# Shaping a minibinder for an actinomycete DUF4442 protein

The target is a DUF4442 domain-containing protein from Actinomycetes. Its binding site spans the face of a beta sheet and the neighbouring loops and helices, where a 76-residue minibinder rests its own strands.

Target sequence: MGSQVLGLWERLRGVPGGELVFSWGFAWKAPYFRSVRPRFVQVSPNFAALRLPKRRAVLNHIGTVHAIAVCNGLEAAMGALAEATVPAGKRWLPKGMEVSYLAKSTTDLTCSAETDPDTWTAGPDVPVRVKATRDDGTVVVEGVIHLWVTDKKPSADGLGSDNMSEDGSASKK

Starting binder sequence: EKIKEIKVFADGKVFTFDLKDAEFYQEEDTYIIVFFKNGDTLIVRFDSSGNVYVYYNSPKIPFSYPGVKVEIIYED

Structure prediction before any mutation:
């Protein structure tokens, strides 16, 4: 269910080092995000935030955080938000991203994601507002990630499909 | 204008956070995040309907309160 990520966050944020454990587990489940080493600050319905550390591996040629690395952090924040927010019986996929690069990424960054709760029920387009800010509060990247939210297909027998393909109409006992 | 303290009124209690204990904070149009020197974080978020959510992430006493009242006191 979508709220299991939220439940895990709630259990871990009260434990020493729990935010790091959550962040490691998120990156393990979604390995692409390991490249920016996100450290989650908050995971909740309709709001998530993480720290994206400024590290040599993610810098551009002038020593600021590469814009694409920032966008990776924005997608990580969006992914955590979506897993914490998606209604039961629904699924989500990212559909597109629109961003503007507004300032140099000269410090560690806070990547945040926000949604309006009504959009999750109205669907299928759920716009996720995202931004990355420097320690001084300056917005360096801002934009929208569009999610496509649809109903999950119900299982026909509640246990998944046990469709024996040899059970064609000609198979009689 | 700098934030001096944040008071959270929840569950019949008042939680007071002194921003001198912050390493830094970020004040945005829909949220405030305070990064305390001890590694704790306080988040005050305002949704589009005007609801205020507070999340305090701490190994000692974490809490979360939807639909609470917050008072932000600025330095003069």
């Amino acid at each position: 269910m979508g709220s299991q990520v939220l439940g895990l966050w709630e259990r871990l944020r009260g434990v020493p080092g729990g935010e790091l454990v959550f962040s490691w587990g998120f990156a393990w489940k979604a390995p692409y995000f390991r490249s920016v080493r996100p450290r989650f600050v908050q995971v909740s319905p309709n709001f998530a935030a993480l720290r994206l550390p400024k590290r040599r591996a993610v810098l551009n040629h002038i020593g600021t955080v590469h814009a694409i690395a920032v966008c990776n952090g924005l997608e990580a924040a969006m992914g955590a938000l979506a897993e914490a927010t998606v209604p039961a019986g629904k699924r989500w996929l990212p559909k597109g991203m629109e961003v503007s690069y507004l300032a140099k990424s000269t410090t560690d960054l806070t990547c945040s994601a926000e949604t309006d709760p009504d959009t999750w029920t109205a669907g299928p387009d759920v716009p996720v507002r995202v931004k990355a800010t420097r320690d001084d509060g300056t917005v360096v990247v801002e934009g929208v990630i569009h999610l496509w939210v649809t109903d999950k297909k119900p299982s026909a027998d509640g246990l998944g499909s046990d469709n024996m393909s040899e059970d064609g109409s000609a198979s009689k006992k | 204008e700098k934030i001096k303290e944040i008071k959270v009124f929840a569950d019949g209690k008042v939680f007071t956070f002194d921003l001198k204990d912050a390493e830094f904070y970020q004040e945005e149009d829909t949220y405030i995040i305070v990064f305390f020197k001890n590694g704790d974080t306080l988040i005050v978020r305002f949704d589009s309907s005007g609801n205020v959510y507070v999340y305090y992430n701490s190994p000692k006493i974490p809490f979360s309160y939807p639909g609470v009242k917050v008072e932000i006191i600025y330095e003069d």

All structures and binding changes here are computed predictions, not measurements. Each trial makes several replacements in the current lead, which at first is the starting binder.

## The sheet face and its flanking helix

Binder Phe24 lies against target Arg51 and Asp135, while binder Tyr31 meets target Phe47 and Lys131 and hydrogen-bonds to Ser112. Is the binder improved by Phe24Asp + Tyr31Lys? It appears not; predicted binding worsens sharply. No reliable bound arrangement emerges, perhaps because charged groups are poor substitutes for rings that cover the sheet.

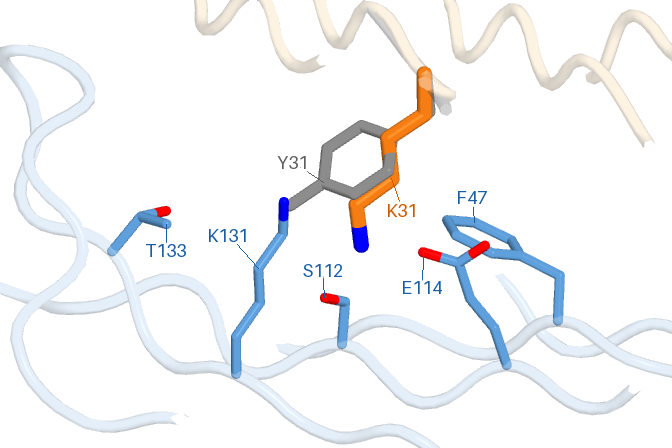
Tyr31Lys near target Phe47, Ser112 and Lys131, with the old side chain gray, the new one orange and target residues blue. The close-ups each come from a single predicted structure, whose polar contacts are dashed; only those that persist from model to model count as bonds in the text.

Binder Asn57 hydrogen-bonds to target Arg13, Gln42 and the Val41 backbone. Binder Arg45 rests on target Phe47, and binder Ser58 grazes target Arg13 and Gly14. Does Arg45Met + Asn57Arg + Ser58Asp make a better binder? No, a far worse one is predicted, with no dependable placement. A long, positive arginine probably cannot reproduce the bonds of a compact amide that both donates and accepts.

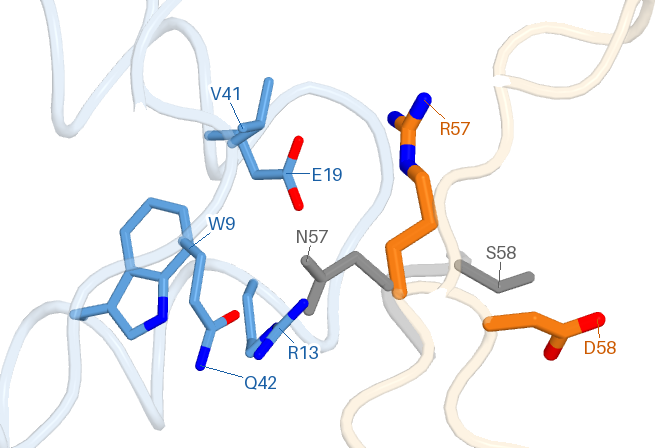
Asn57Arg + Ser58Asp beside target Arg13, Val41 and Gln42.

Binder Thr30 hydrogen-bonds to target Glu114, binder Thr41 touches target Val41, and binder Ile43 sits against target Gln42 and Phe47. After Thr30His + Thr41Trp + Ile43Leu, does the binder bind more or less avidly? Much less avidly, the prediction suggests. Its position becomes uncertain, and crowding by the bulky tryptophan is one possible cause.

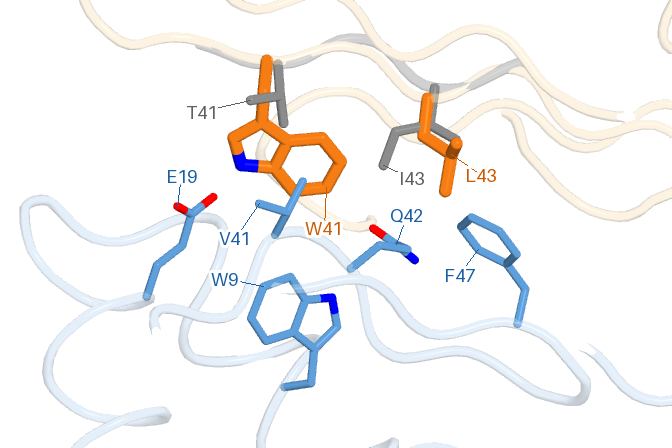
Thr41Trp + Ile43Leu with target Val41, Gln42 and Phe47.

Next to binder Phe24, which covers target Arg51 and Asp135, binder Tyr25 brushes the same aspartate. Binder Pro59 leans on target Pro16. Is the binder improved by Phe24Glu + Tyr25His + Pro59Met? It appears not; modelled binding falls steeply, and the complex is poorly defined. As in the first trial, an acid at binder position 24 may be repelled by target Asp135.

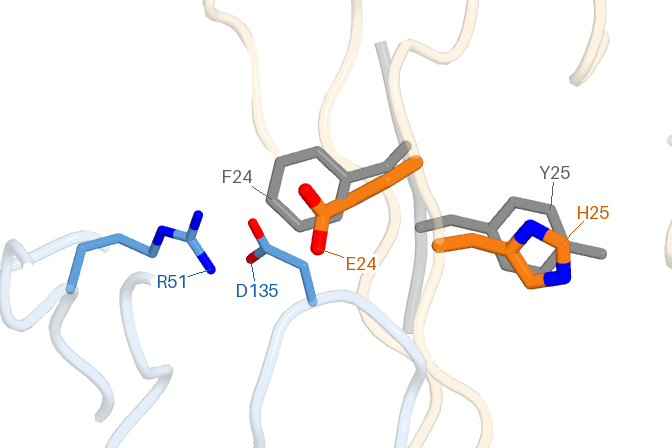
Phe24Glu + Tyr25His beside target Arg51 and Asp135.

Binder Pro62 touches target Gly14, while binder Thr41 and Asn57 both reach target Val41. Does Thr41Phe + Asn57Lys + Pro62Gln make a better binder? No, it is predicted to be much worse. Binder Phe41 still meets target Val41, binder Lys57 forms a salt bridge with target Glu19, and binder Gln62 touches target Arg13. However, the asparagine's hydrogen bonds vanish, as do backbone bonds from binder Tyr56 and Phe63 to target Arg13 and the contact with target Pro16. One new charge pair seems a poor exchange for that network.

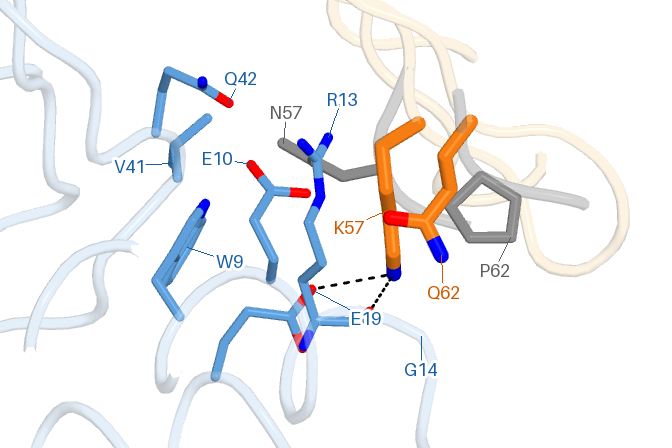
Asn57Lys + Pro62Gln among target Arg13, Gly14, Glu19 and Gln42.

## The charged rim and the adjoining sheet

Binder Ser49 has no steady partner, and binder Tyr56 bonds to target Arg13 through its backbone. Binder Phe24 covers target Arg51 and Asp135, and binder Arg45 meets target Phe47. After Phe24Met + Arg45His + Ser49Arg + Tyr56Phe, is binding more or less avid? More avid, by prediction, and this variant becomes the current lead.

Binder His45 stays on target Phe47 and adds a hydrogen bond to Glu114, while binder Arg49 forms a salt bridge with target Asp118. Binder Met24 still touches target Asp135, and binder Phe56 keeps the backbone bond, which needs no hydroxyl. Engaging the two acids plausibly helps, though no replacement is tested alone.

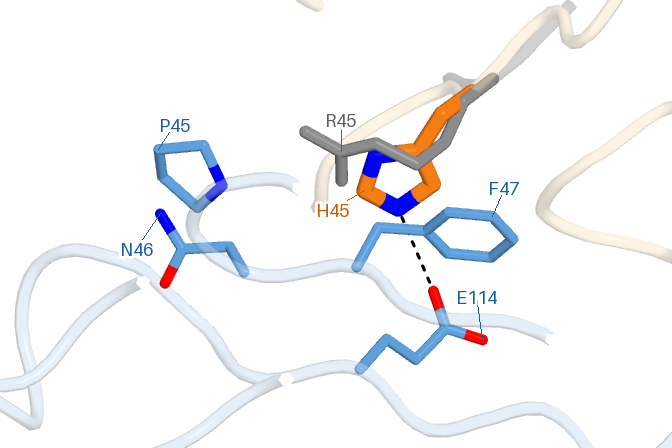
Arg45His near target Asn46, Phe47 and Glu114.

Binder Glu28 lies along target Lys131 and pairs with its charge, while binder Thr41 now only skims target Val41. Is the current lead improved by Glu28Asp + Thr41Val? It appears not; computed binding is far weaker, with no settled placement. Both replacements look mild, but aspartate is one carbon shorter and may not reach the lysine, while valine removes a hydroxyl.

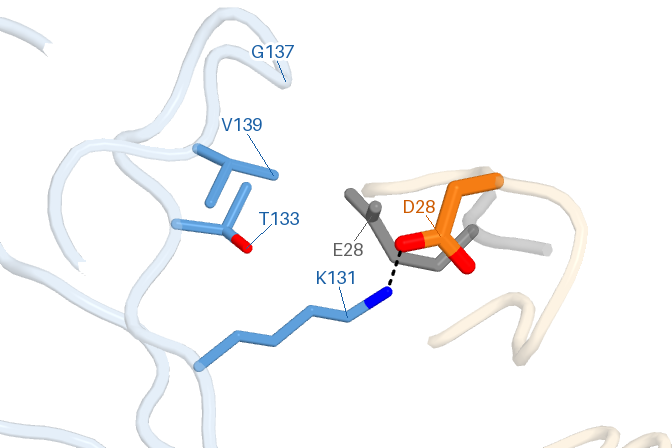
Glu28Asp beside target Lys131, Thr133 and Val139.

Binder Gln26 hydrogen-bonds to target Thr110 and the Arg134 backbone, and binder Thr30 to target Glu114. Binder Ile33 lightly touches target Val41, Ala49 and Thr110. Does Gln26Trp + Thr30His + Ile33Gln make a better binder? No, a much worse one is expected, and no convincing complex forms. Tryptophan may be too large, or glutamine too polar for a mostly nonpolar patch.

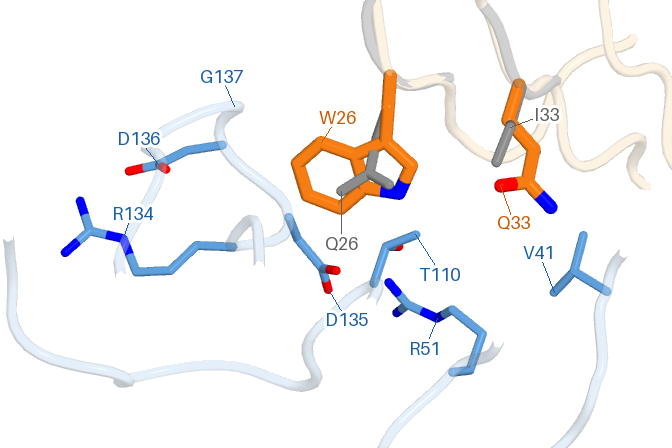
Gln26Trp + Ile33Gln with target Val41, Thr110 and Arg134.

Binder Met24 touches target Asp135, and binder Gln26, His45 and Phe56 bond to target Thr110, Glu114 and Arg13, respectively. After Met24Lys + Gln26Asn + His45Arg + Phe56Leu, does the binder hold on more or less avidly? Less avidly, it seems from the prediction. Binder Lys24 sits near the like charge of target Arg51, and binder Arg45 trades target Glu114 for Asn46; either could hurt. Binder Asn26 keeps only the bond to target Thr110, Leu56 retains its backbone bond, and binder Ile43 slips off target Phe47.

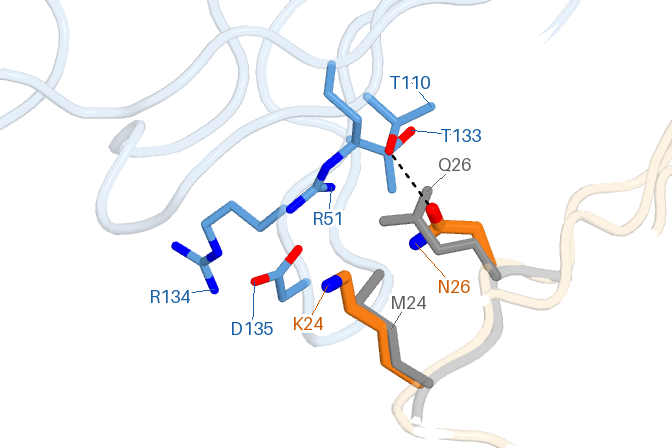
Met24Lys + Gln26Asn near target Arg51, Thr110 and Asp135.

Binder Glu28 pairs with target Lys131, which binder Asp29 now merely grazes. Binder Asp47 brushes target Pro117, and binder Pro59 rests on target Pro16. Is the current lead improved by Glu28Leu + Asp29Ala + Asp47Ala + Pro59Ile? It appears not; predicted binding drops greatly. Binder Leu28 hardly reaches the target, and the other new residues find no steady partners. Binder Gln26 gains contact with target Thr133, but binder Asn57 no longer nestles against target Arg13. Losing the salt bridge and the proline contact probably contributes.

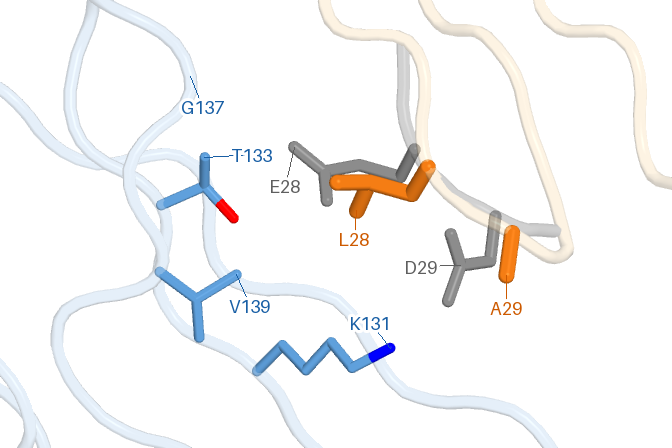
Glu28Leu + Asp29Ala beside target Lys131, Thr133 and Val139.

## The central strands and their loops

Binder Gln26 bonds to target Thr110 and Arg134, binder Ile43 fits against target Val41, Gln42 and Phe47, and binder Pro59 meets target Pro16. Does Gln26Arg + Ile43Leu + Pro59Lys make a better binder? No, the prediction is far worse, leaving no trustworthy contacts to inspect. Arginine may be repelled by target Arg51, and removing proline may loosen the binder's loop.

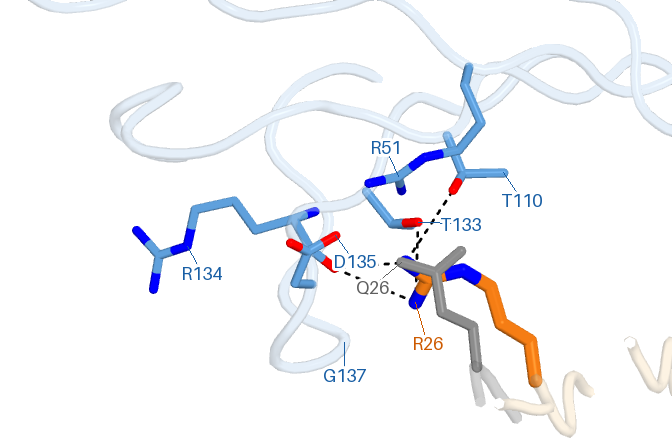
Gln26Arg near target Arg51, Thr110 and Arg134.

Binder Tyr31 spans target Phe47, Ser112 and Lys131. Binder Asp29 just reaches that lysine, and binder Ile33 skims the patch around target Ala49. After Asp29Gln + Tyr31Leu + Ile33Lys, is binding more or less avid? Far less avid, as modelled, with no clear docking position. Likely costs include losing the ring and burying a lysine between the sheets.

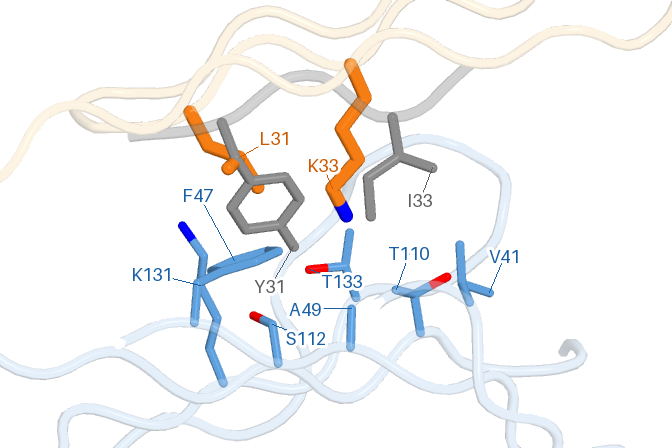
Tyr31Leu + Ile33Lys with target Val41, Phe47, Ala49 and Ser112.

Binder Ile43 contacts target Val41, Gln42 and Phe47, whereas binder Val52 and Pro66 have no lasting target contact. Is the current lead improved by Ile43Val + Val52Ile + Pro66Ala? It appears so; predicted binding strengthens, and all three are carried forward.

Binder Val43 keeps target Gln42 and Phe47, binder Ile33 settles onto target Val41, and binder Pro59 also reaches target Val15. Binder Tyr31 loses its hydrogen bond to target Ser112. The smaller valine may let the sheets seat better, although the other replacements could act through the binder's fold.

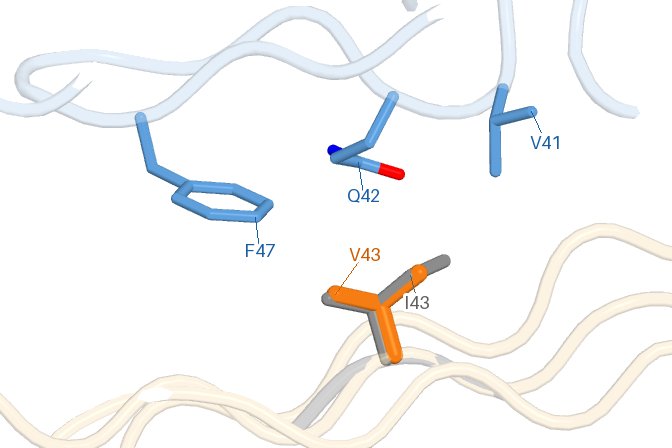
Ile43Val beside target Val41, Gln42 and Phe47.

Binder Gln26 still bonds to target Thr110 and the Arg134 backbone, and binder Val43 lies on target Gln42 and Phe47. Does Gln26Leu + Val43Thr make a better binder? Yes, it is predicted to, and the variant becomes the current lead.

Binder Leu26 gives up both hydrogen bonds and presses against target Thr110 and Asp135. Binder Thr43 keeps valine's partners, while binder Tyr31 leaves target Lys131. Leucine may fit without the cost of stripping water from an amide, but its share of the gain cannot be separated from threonine's.

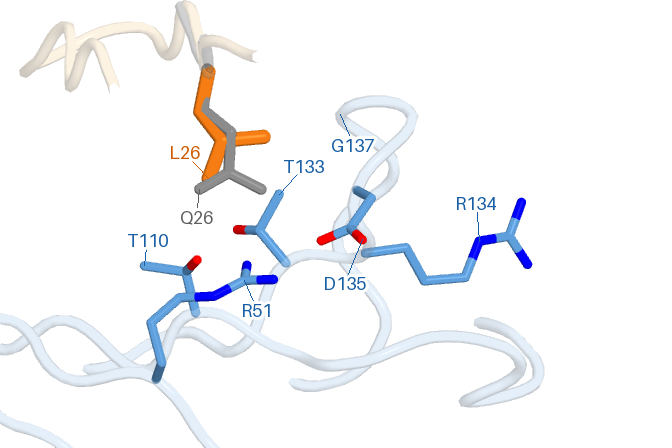
Gln26Leu near target Thr110, Arg134 and Asp135.

In the current lead, binder Asp29 and Arg49 form salt bridges with target Lys131 and Asp118, respectively. After Asp29Thr + Arg49Pro, does the binder bind more or less avidly? Much less avidly, according to the prediction. Neither new residue holds a contact, binder Ser48 loses its bond to target Asp116, and packing against target Lys131 and Glu114 loosens. The salt bridges probably anchor these loops, and proline may also distort the backbone.

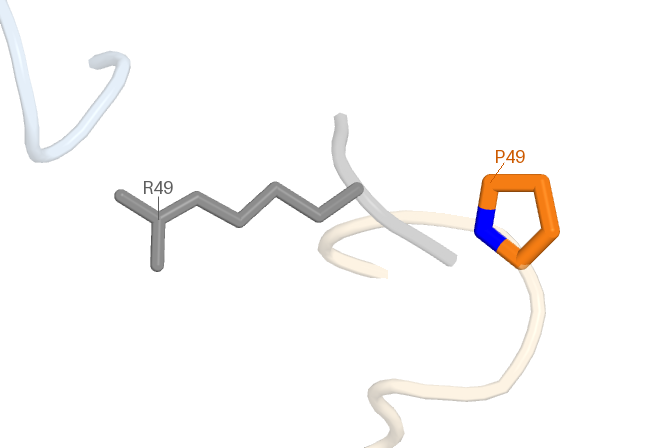
Arg49Pro in the binder, with no target residue close enough to be drawn.

## The whole interface

The best design comes from the fourteenth trial and is predicted to bind far better than the start, with a confidently modelled interface. It carries Phe24Met + Gln26Leu + Ile43Thr + Arg45His + Ser49Arg + Val52Ile + Tyr56Phe + Pro66Ala.

Final binder sequence: EKIKEIKVFADGKVFTFDLKDAEMYLEEDTYIIVFFKNGDTLTVHFDSRGNIYVYFNSPKIPFSYAGVKVEIIYED

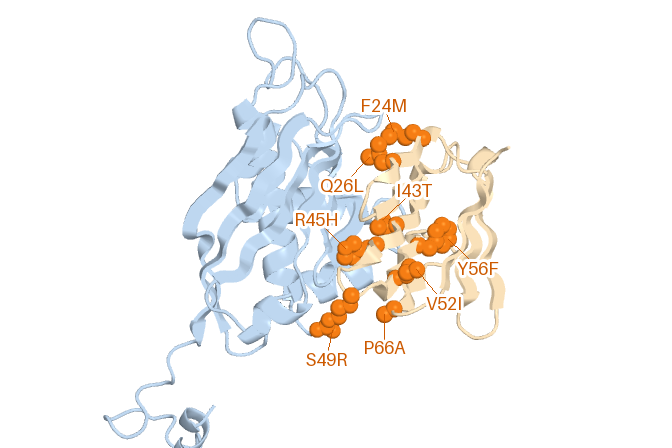
The final complex, with the target pale blue, the binder pale orange and side chains that differ from the start as orange spheres.

Because replacements always come in groups, the preferences at single positions are inferences. Across the target's sheet, the predictions favor an aromatic ring at binder position 31, medium-sized nonpolar side chains at 24, 26 and 33, threonine at 41, and a small beta-branched residue at 43. Near the target's Arg13, they favor the binder's Asn57 hydrogen-bond network and its Pro59.

At the rim, they favor complementary partners: binder Glu28 and Asp29 for target Lys131, binder Thr30 and His45 for target Glu114, and binder Arg49 for target Asp118. They disfavor charges at binder positions 24, 31 and 33, very large side chains at 26 and 41, long basic ones at 57, and shortening or removing the side chains that form the rim's salt bridges.